# Shaping a nanobody against a helical face of Cas2

The surface this nanobody covers is mostly one helical stretch of its target, the CRISPR-associated endoribonuclease Cas2 from Verrucomicrobiae, together with a little neighboring strand. Every structure and binding effect described here is a computer prediction, not a measurement.

Target sequence: MLYLITYDVPSTKAGDRRRARLAKHLEGLALRVQFSVFEMEAPPERLPGILANLEPLLDAKEDSLRIYPLCGACAGRAIHLGRKALYEHGPLLWW

Starting nanobody: QVQLQESGGGLVQPGGSLRLSCAASGRIPKNYVGSWFRQAPGKEREFVAVATATGTSTFYADSVQGRFTVSRDDAKNTVYLQMNSLKPEDTAVYYCAITWLNYSGDAETYWGQGTQVTVSS

Predicted complex (target, then binder):
Amino acid sequence: MLYLITYDVPSTKAGDRRRARLAKHLEGLALRVQFSVFEMEAPPERLPGILANLEPLLDAKEDSLRIYPLCGACAGRAIHLGRKALYEHGPLLWW
Amino acid sequence: QVQLQESGGGLVQPGGSLRLSCAASGRIPKNYVGSWFRQAPGKEREFVAVATATGTSTFYADSVQGRFTVSRDDAKNTVYLQMNSLKPEDTAVYYCAITWLNYSGDAETYWGQGTQVTVSS
Repeated sequence: MLYLITYDVPSTKAGDRRRARLAKHLEGLALRVQFSVFEMEAPPERLPGILANLEPLLDAKEDSLRIYPLCGACAGRAIHLGRKALYEHGPLLWW
Repeated sequence: QVQLQESGGGLVQPGGSLRLSCAASGRIPKNYVGSWFRQAPGKEREFVAVATATGTSTFYADSVQGRFTVSRDDAKNTVYLQMNSLKPEDTAVYYCAITWLNYSGDAETYWGQGTQVTVSS
């Protein structure tokens, strides 16, 4: 199943550190398509472990992270405007 | 060390309801992720539902969305699965699982022994 992961973390010293750790973790799980937007392909069986790893990286009062499941037909119909995606297929080890 | 005990399974007619409980014995962290899986005869175990550690969000397999509800009672260290509008294809052994990060920062999952749910006329 494909998931869209987005987050919003304040631009503070502590927030910058949290954002950096969060982004680094997500780059190991998913394709970064925008600075704070990732696309993750994972079976639902992995969700408990994924959530257990993500929640402690967030400040429950300051941060917001959302995960939207995408149906396969819906994901292929995405509209892209402006600059092409920052990252293309595969993990960072291609780059 | 940590043991999970499921209860609430049984025989029910199609369209009926059951509430499964999963009580944790031992000390567990407050920030655990609670989930339910099931395994029908001759099939692989499949994901059913998950509740986030704060309990603010839930996610369900497509086959149970809108019929099942996962919840937590943090005072009792108990995870629940309310199953409504049950169908014969829901027949399975249901397992609860509790997941959290261990001291080394790795996710560990603890499983219950399972409780049988049978939906039959």

Numbering runs sequentially along each chain, without an antibody numbering scheme. The target's helical stretch extends from Pro44 to Pro56, with nonpolar Leu47, Pro48, Leu51 and Ala52 lying between acidic Glu45 and Glu55. Strands supply Met1, Tyr3 and Pro69.

The binder meets this surface with its three complementarity-determining loops (CDRs) and with framework residues Phe37 and Phe47. Each variant is built on the best design so far and compared with it.

## T54L/F59L/L101I

The verdict on T54L/F59L/L101I is a greatly impaired binder, by prediction. In CDR2, Thr54 hydrogen-bonds to the target's Glu55, while leucine makes no lasting contact. Leu59 keeps the target's Leu47 and Pro69 but loses the Met1 and Tyr3 contacts of phenylalanine. In CDR3, Ile101 preserves the packing on the target's Ala52 and Asn53. The CDR2 losses are plausible causes, though neither is isolated.

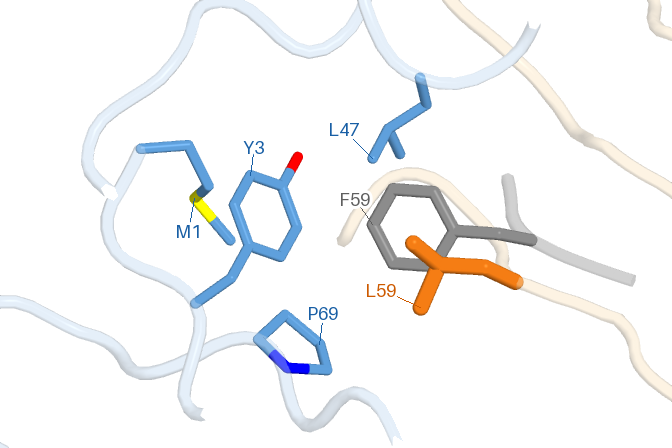
F59L beside target Met1, Tyr3, Leu47 and Pro69, with the old side chain gray, the new one orange and target residues blue. These views use one predicted model apiece and draw its polar contacts as dashes; some don't hold up in repeat predictions, and the text doesn't count them.

## S35D

The predicted change in binding for S35D is a large decrease. Ser35, in CDR1, rests against the target's Pro48, and with aspartate the complex cannot be modelled reliably. Burying a charge against a nonpolar ring is probably costly.

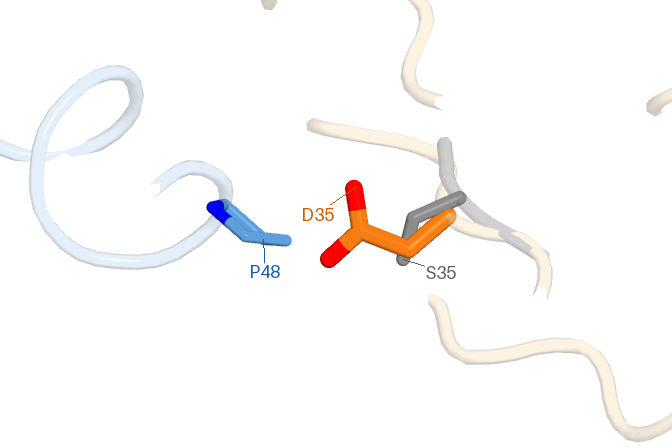
S35D and target Pro48, with the variant laid onto the earlier design's pose.

## V33Y

V33Y likely gives a far poorer binder than the best design so far. Val33, in CDR1, nestles against the target's Pro48, Leu51 and Ala52. No dependable binding arrangement emerges with tyrosine, which suggests that its ring is too bulky here.

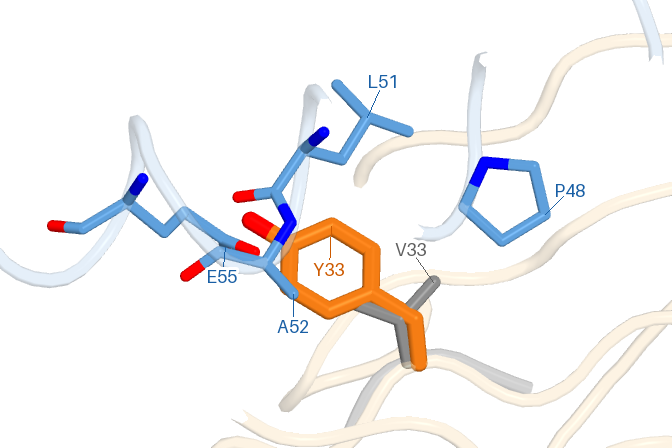
V33Y superimposed on the earlier pose, near target Pro48, Leu51, Ala52 and Glu55.

## V50L/F59H/T99E

For V50L/F59H/T99E, the computed verdict is a severely impaired binder. Val50 (CDR2) and Thr99 (CDR3) both touch the target's Pro48, Val50 also meets Leu51, and Phe59 covers the patch around Leu47. The variant's placement is uncertain. Extra bulk at 50, polarity at 59 or charge at 99 could each disturb this nonpolar packing.

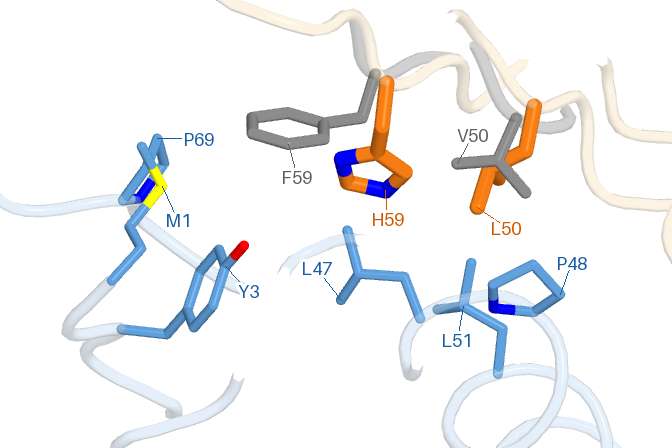
F59H and V50L laid onto the earlier pose, with target Met1, Tyr3, Leu47, Pro48, Leu51 and Pro69.

## T52R/A53K/T99L

With T52R/A53K/T99L, predicted binding falls sharply. In CDR2, Thr52 grazes the target's Leu51 and Glu55, and Ala53 makes a backbone hydrogen bond to Glu55, while Thr99 lies on Pro48. Positive charges might seem suited to a glutamate, yet no convincing complex forms. All three replacements are larger, so crowding is one possibility.

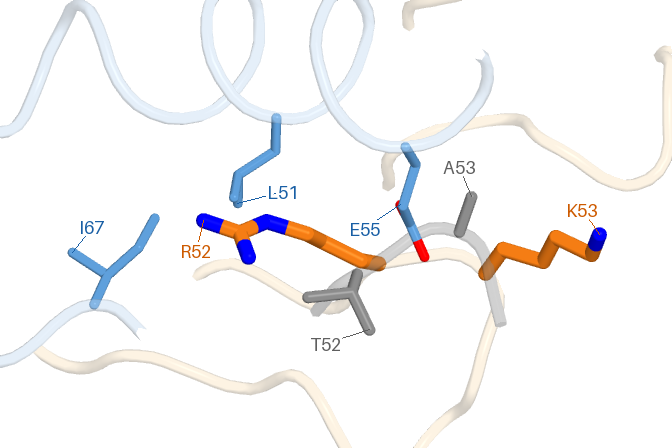
T52R and A53K superimposed on the earlier pose, near target Leu51, Glu55 and Ile67.

## S35G

S35G is expected to bind far more poorly than the best design so far. Glycine removes the side chain that touches the target's Pro48, and the binder's position becomes uncertain. It may leave a gap or loosen the backbone.

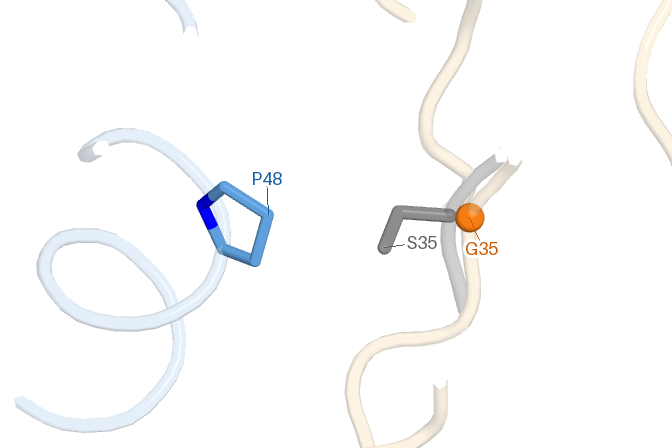
S35G and target Pro48, with the variant laid onto the earlier pose.

## G105L

The G105L variant is judged an impaired binder in the prediction. This CDR3 position only brushes the target's Asn53, as glycine or as leucine, so contacts do not explain the loss. The loop may need a backbone shape that glycine adopts more easily.

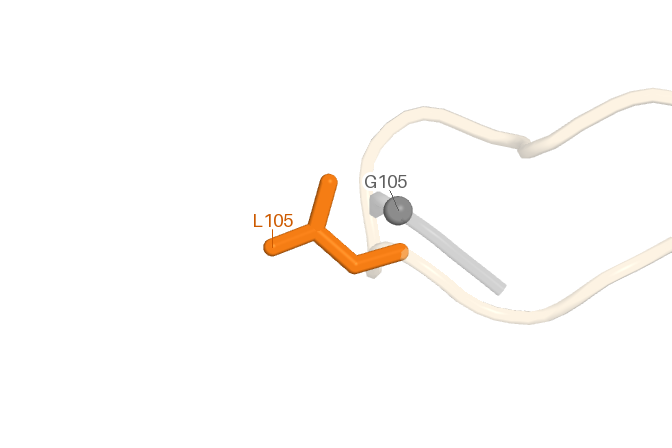
G105L, with no target residue close enough to be drawn.

## S35T

Computed binding drops steeply with S35T. Threonine keeps the hydroxyl and adds only a methyl group, yet the binder no longer settles reliably against the target's Pro48. With aspartate and glycine also faring badly, the position appears to need serine's particular size and shape.

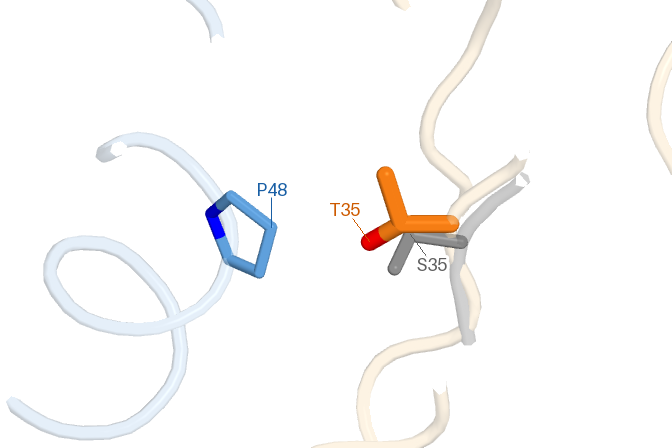
S35T beside target Pro48.

## T109D

T109D likely makes a much poorer binder than the best design so far. Neither threonine nor aspartate at this CDR3 position holds a contact with the target, so the interface offers no explanation. The new charge might alter the loop's conformation.

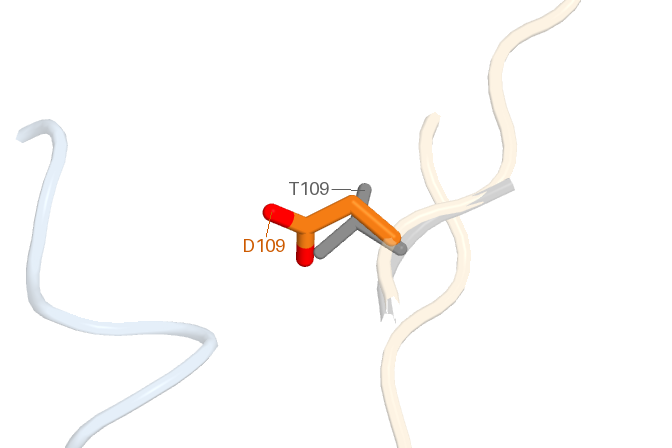
T109D, with no target residue near enough to show.

## T54S

The predicted verdict on T54S is an improved binder. Serine keeps the backbone and side-chain hydrogen bonding to the target's Glu55 while shedding a methyl group, which may let CDR2 settle more comfortably. The binder's Phe47 loses its contact with the target's Glu45, evidently an affordable loss. T54S is carried forward.

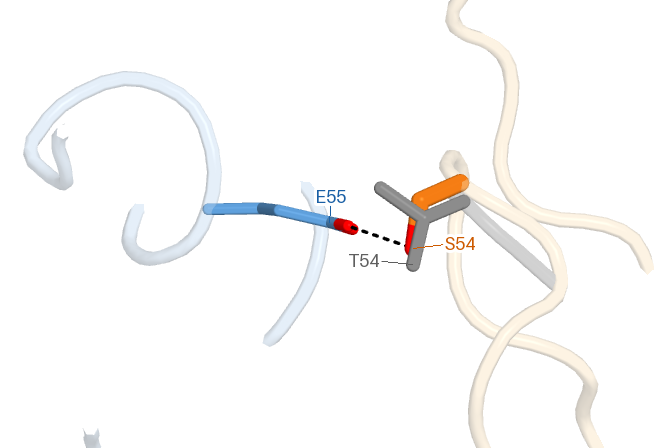
T54S beside target Glu55.

## T52V/S54D/A107R

For T52V/S54D/A107R, the modelled change in binding is a large decrease. Beforehand, Thr52 rests on the target's Leu51, Ser54 bonds to Glu55, and Ala107 in CDR3 skims Gly49 and Asn53. Afterward, no trustworthy complex is found. Repulsion between Asp54 and the target's Glu55 is a reasonable suspect, but the other mutations may contribute.

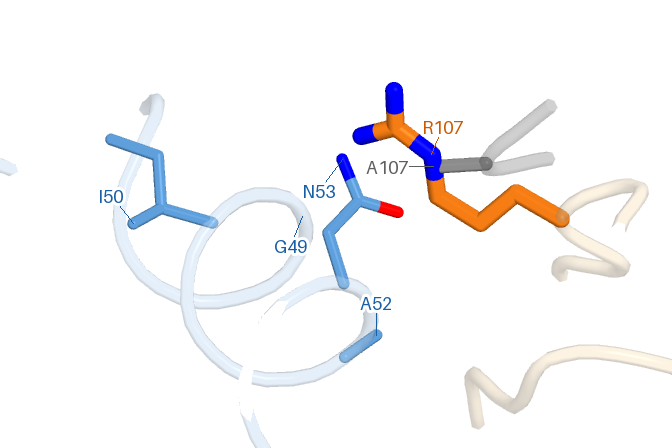
A107R near target Gly49, Ile50, Ala52 and Asn53.

## N31G/V33P/A107P

N31G/V33P/A107P is likely a poorer binder than the best design so far. Position 31, in CDR1, stays clear of the target. Pro33 keeps the target's Leu51 and Ala52 but loses valine's contact with Pro48. Pro107 packs against the target's Gly49 and Asn53, and the binder's Phe47 regains Glu45. The CDR1 changes may outweigh these gains.

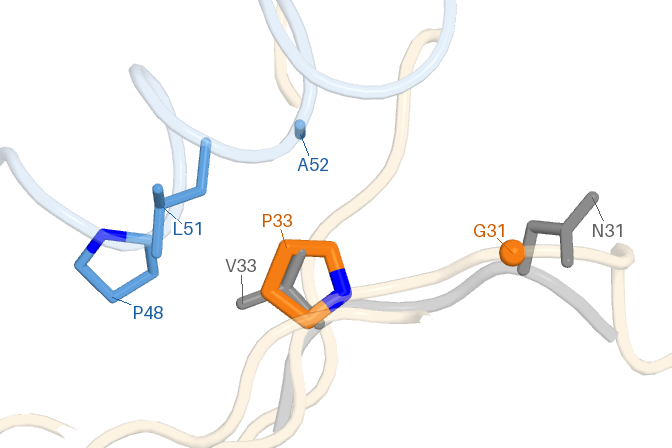
V33P and N31G, with target Pro48, Leu51 and Ala52.

## V33A/S54K/W100P

The computed verdict on V33A/S54K/W100P is a greatly impaired binder. Alanine shortens the side chain facing the target's Pro48, Leu51 and Ala52, and lysine replaces the hydroxyl bonded to Glu55. Proline constrains CDR3 where Trp100 lightly touches the target's Ala52. The resulting placement is unreliable, and no single mutation can be blamed.

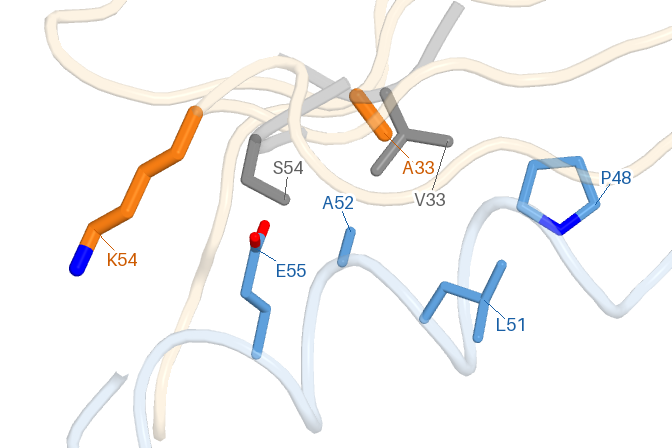
V33A and S54K, with target Pro48, Leu51, Ala52 and Glu55.

## S104Y

Predicted binding is essentially unchanged by S104Y. Neither residue at this CDR3 position engages the target, so the added ring apparently finds nothing to cover. The binder's Phe47 regains the target's Glu45 without evident benefit, and Ser104 stays.

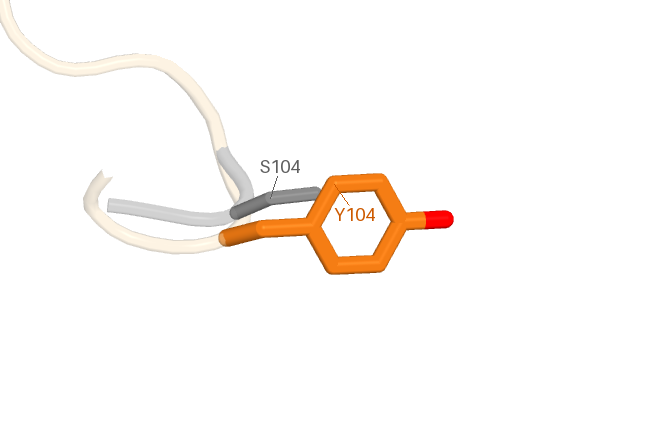
S104Y, with no target residue within drawing range.

## V50W/A53N/F59W

V50W/A53N/F59W is expected to be a far poorer binder than the best design so far. In CDR2, Val50 fits against the target's Pro48 and Leu51, Ala53 bonds to Glu55 through the backbone, and Phe59 covers Tyr3, Leu47 and Pro69. The variant has no well-defined binding position, perhaps because two tryptophans overfill the interface.

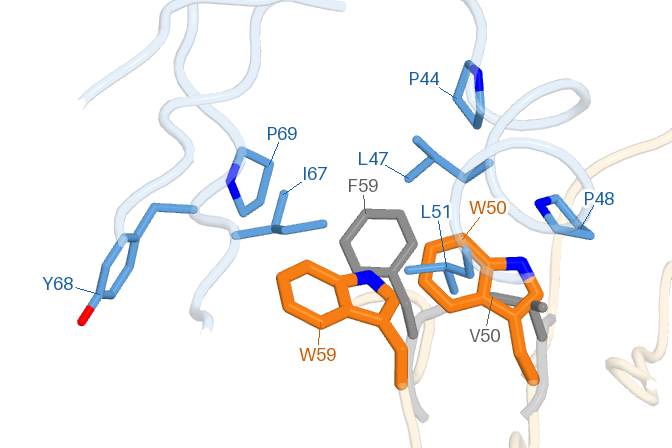
F59W and V50W among target Pro44, Leu47, Pro48, Leu51, Ile67, Tyr68 and Pro69.

## T52K

T52K yields a severely impaired binder in the prediction. Thr52 sits against the target's Leu51, and with lysine no credible complex is modelled. A long, charged side chain seems ill suited to this spot despite the nearby Glu55, consistent with the earlier variant containing T52R.

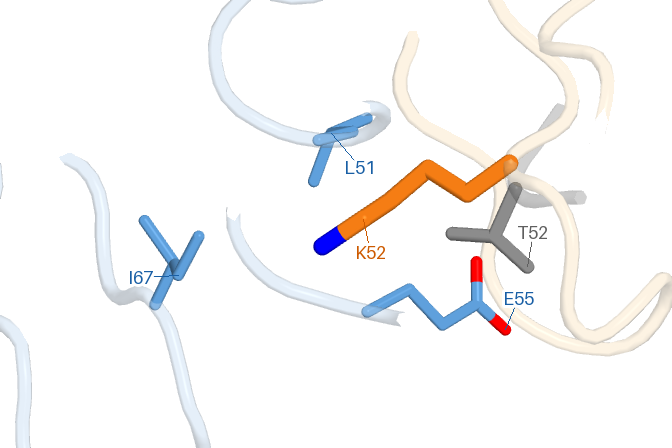
T52K laid onto the earlier pose, near target Leu51, Glu55 and Ile67.

## G34A/Y103P/A107P

The computed change in binding for G34A/Y103P/A107P is an increase. Positions 34 (CDR1) and 103 (CDR3) make no lasting target contact before or after. Pro107 turns alanine's glancing touch on the target's Gly49 and Asn53 into packing, and the binder's Phe47 regains Glu45.

Alanine and proline may also stiffen the loops, lowering the cost of binding. A107P appeared in a poorer variant too, so the credit belongs to the combination. All three mutations are carried forward.

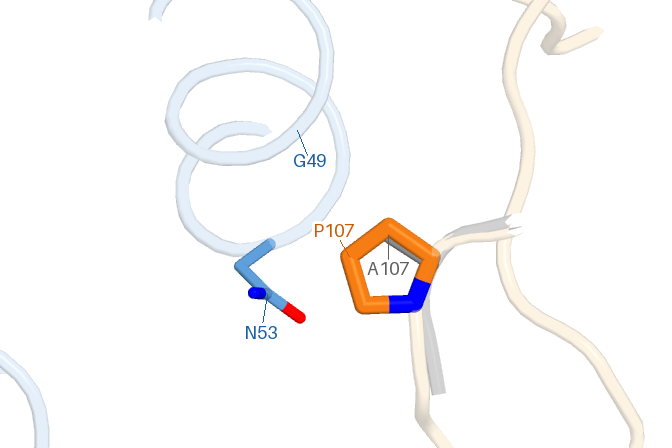
A107P beside target Gly49 and Asn53.

## N31S

N31S is predicted to be on par with the best design so far. Neither asparagine nor serine at this CDR1 position holds on to the target, which fits a neutral exchange of small polar residues. Asn31 stays.

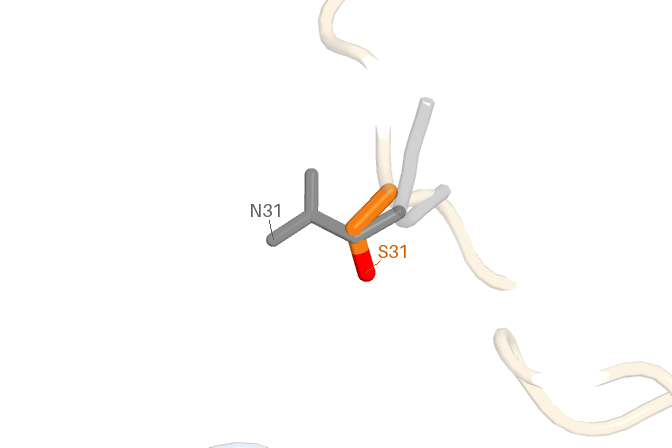
N31S, with no target residue close enough to appear.

## S54K

The modelled verdict on S54K is an equivalent binder. Lysine keeps the backbone hydrogen bond to the target's Glu55 and trades serine's side-chain bond for packing on Glu55 and Ala60. These effects may roughly cancel. Its tolerance here suggests that V33A or W100P drove the earlier loss, although the background differs. Ser54 stays.

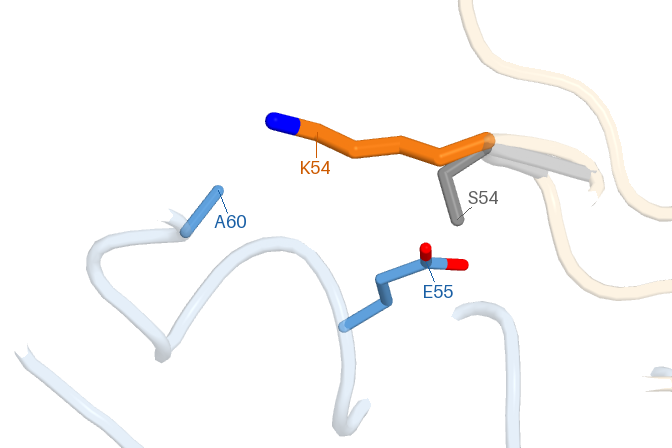
S54K beside target Glu55 and Ala60.

## The resulting design

The best design overall carries G34A/T54S/Y103P/A107P. It is predicted to bind better than the starting nanobody, and its interface is modelled with confidence.

Final sequence: QVQLQESGGGLVQPGGSLRLSCAASGRIPKNYVASWFRQAPGKEREFVAVATASGTSTFYADSVQGRFTVSRDDAKNTVYLQMNSLKPEDTAVYYCAITWLNPSGDPETYWGQGTQVTVSS

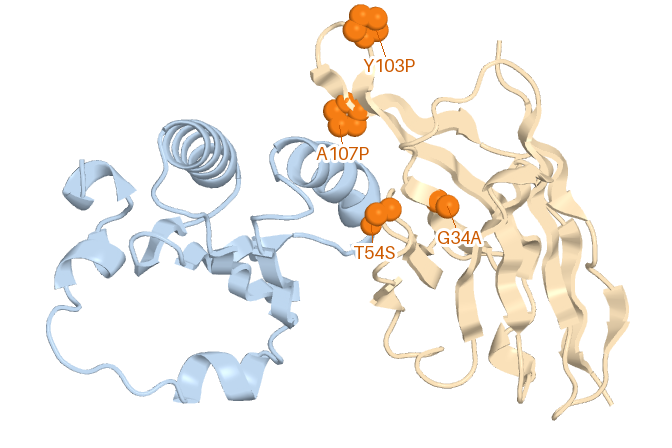
The whole final complex, with the target pale blue, the binder pale orange and side chains that differ from the start as orange spheres.

## What this target wants from a binder

The predictions favor compact, uncharged side chains over the target's Pro48, Leu51 and Ala52, supplied by the binder's Val33, Val50, Thr52 and Thr99. They also favor keeping Ser35, even though its Pro48 contact is not a steady feature of the final model.

Around this center, the favored design uses larger nonpolar residues. Its Phe37 and Phe47 cover the helix around the target's Pro44, Glu45 and Pro48, Phe59 covers Tyr3, Leu47 and Pro69, and Leu101 meets Ala52 and Asn53.

At the target's Glu55, the predictions favor backbone hydrogen bonds from binder positions 53 and 54, with serine preferred to threonine at 54 and lysine tolerated. Pro107 against the target's Gly49 and Asn53 is favored in combination with Ala34 and Pro103.

The clearest changes to avoid are tyrosine at 33, lysine at 52, and aspartate, glycine or threonine at 35. Tryptophans at 50 and 59 and an acid at 54 are suspect, though tested only alongside other mutations. Finally, the predictions favor keeping Gly105 and Thr109, since a residue with little or no target contact can still matter.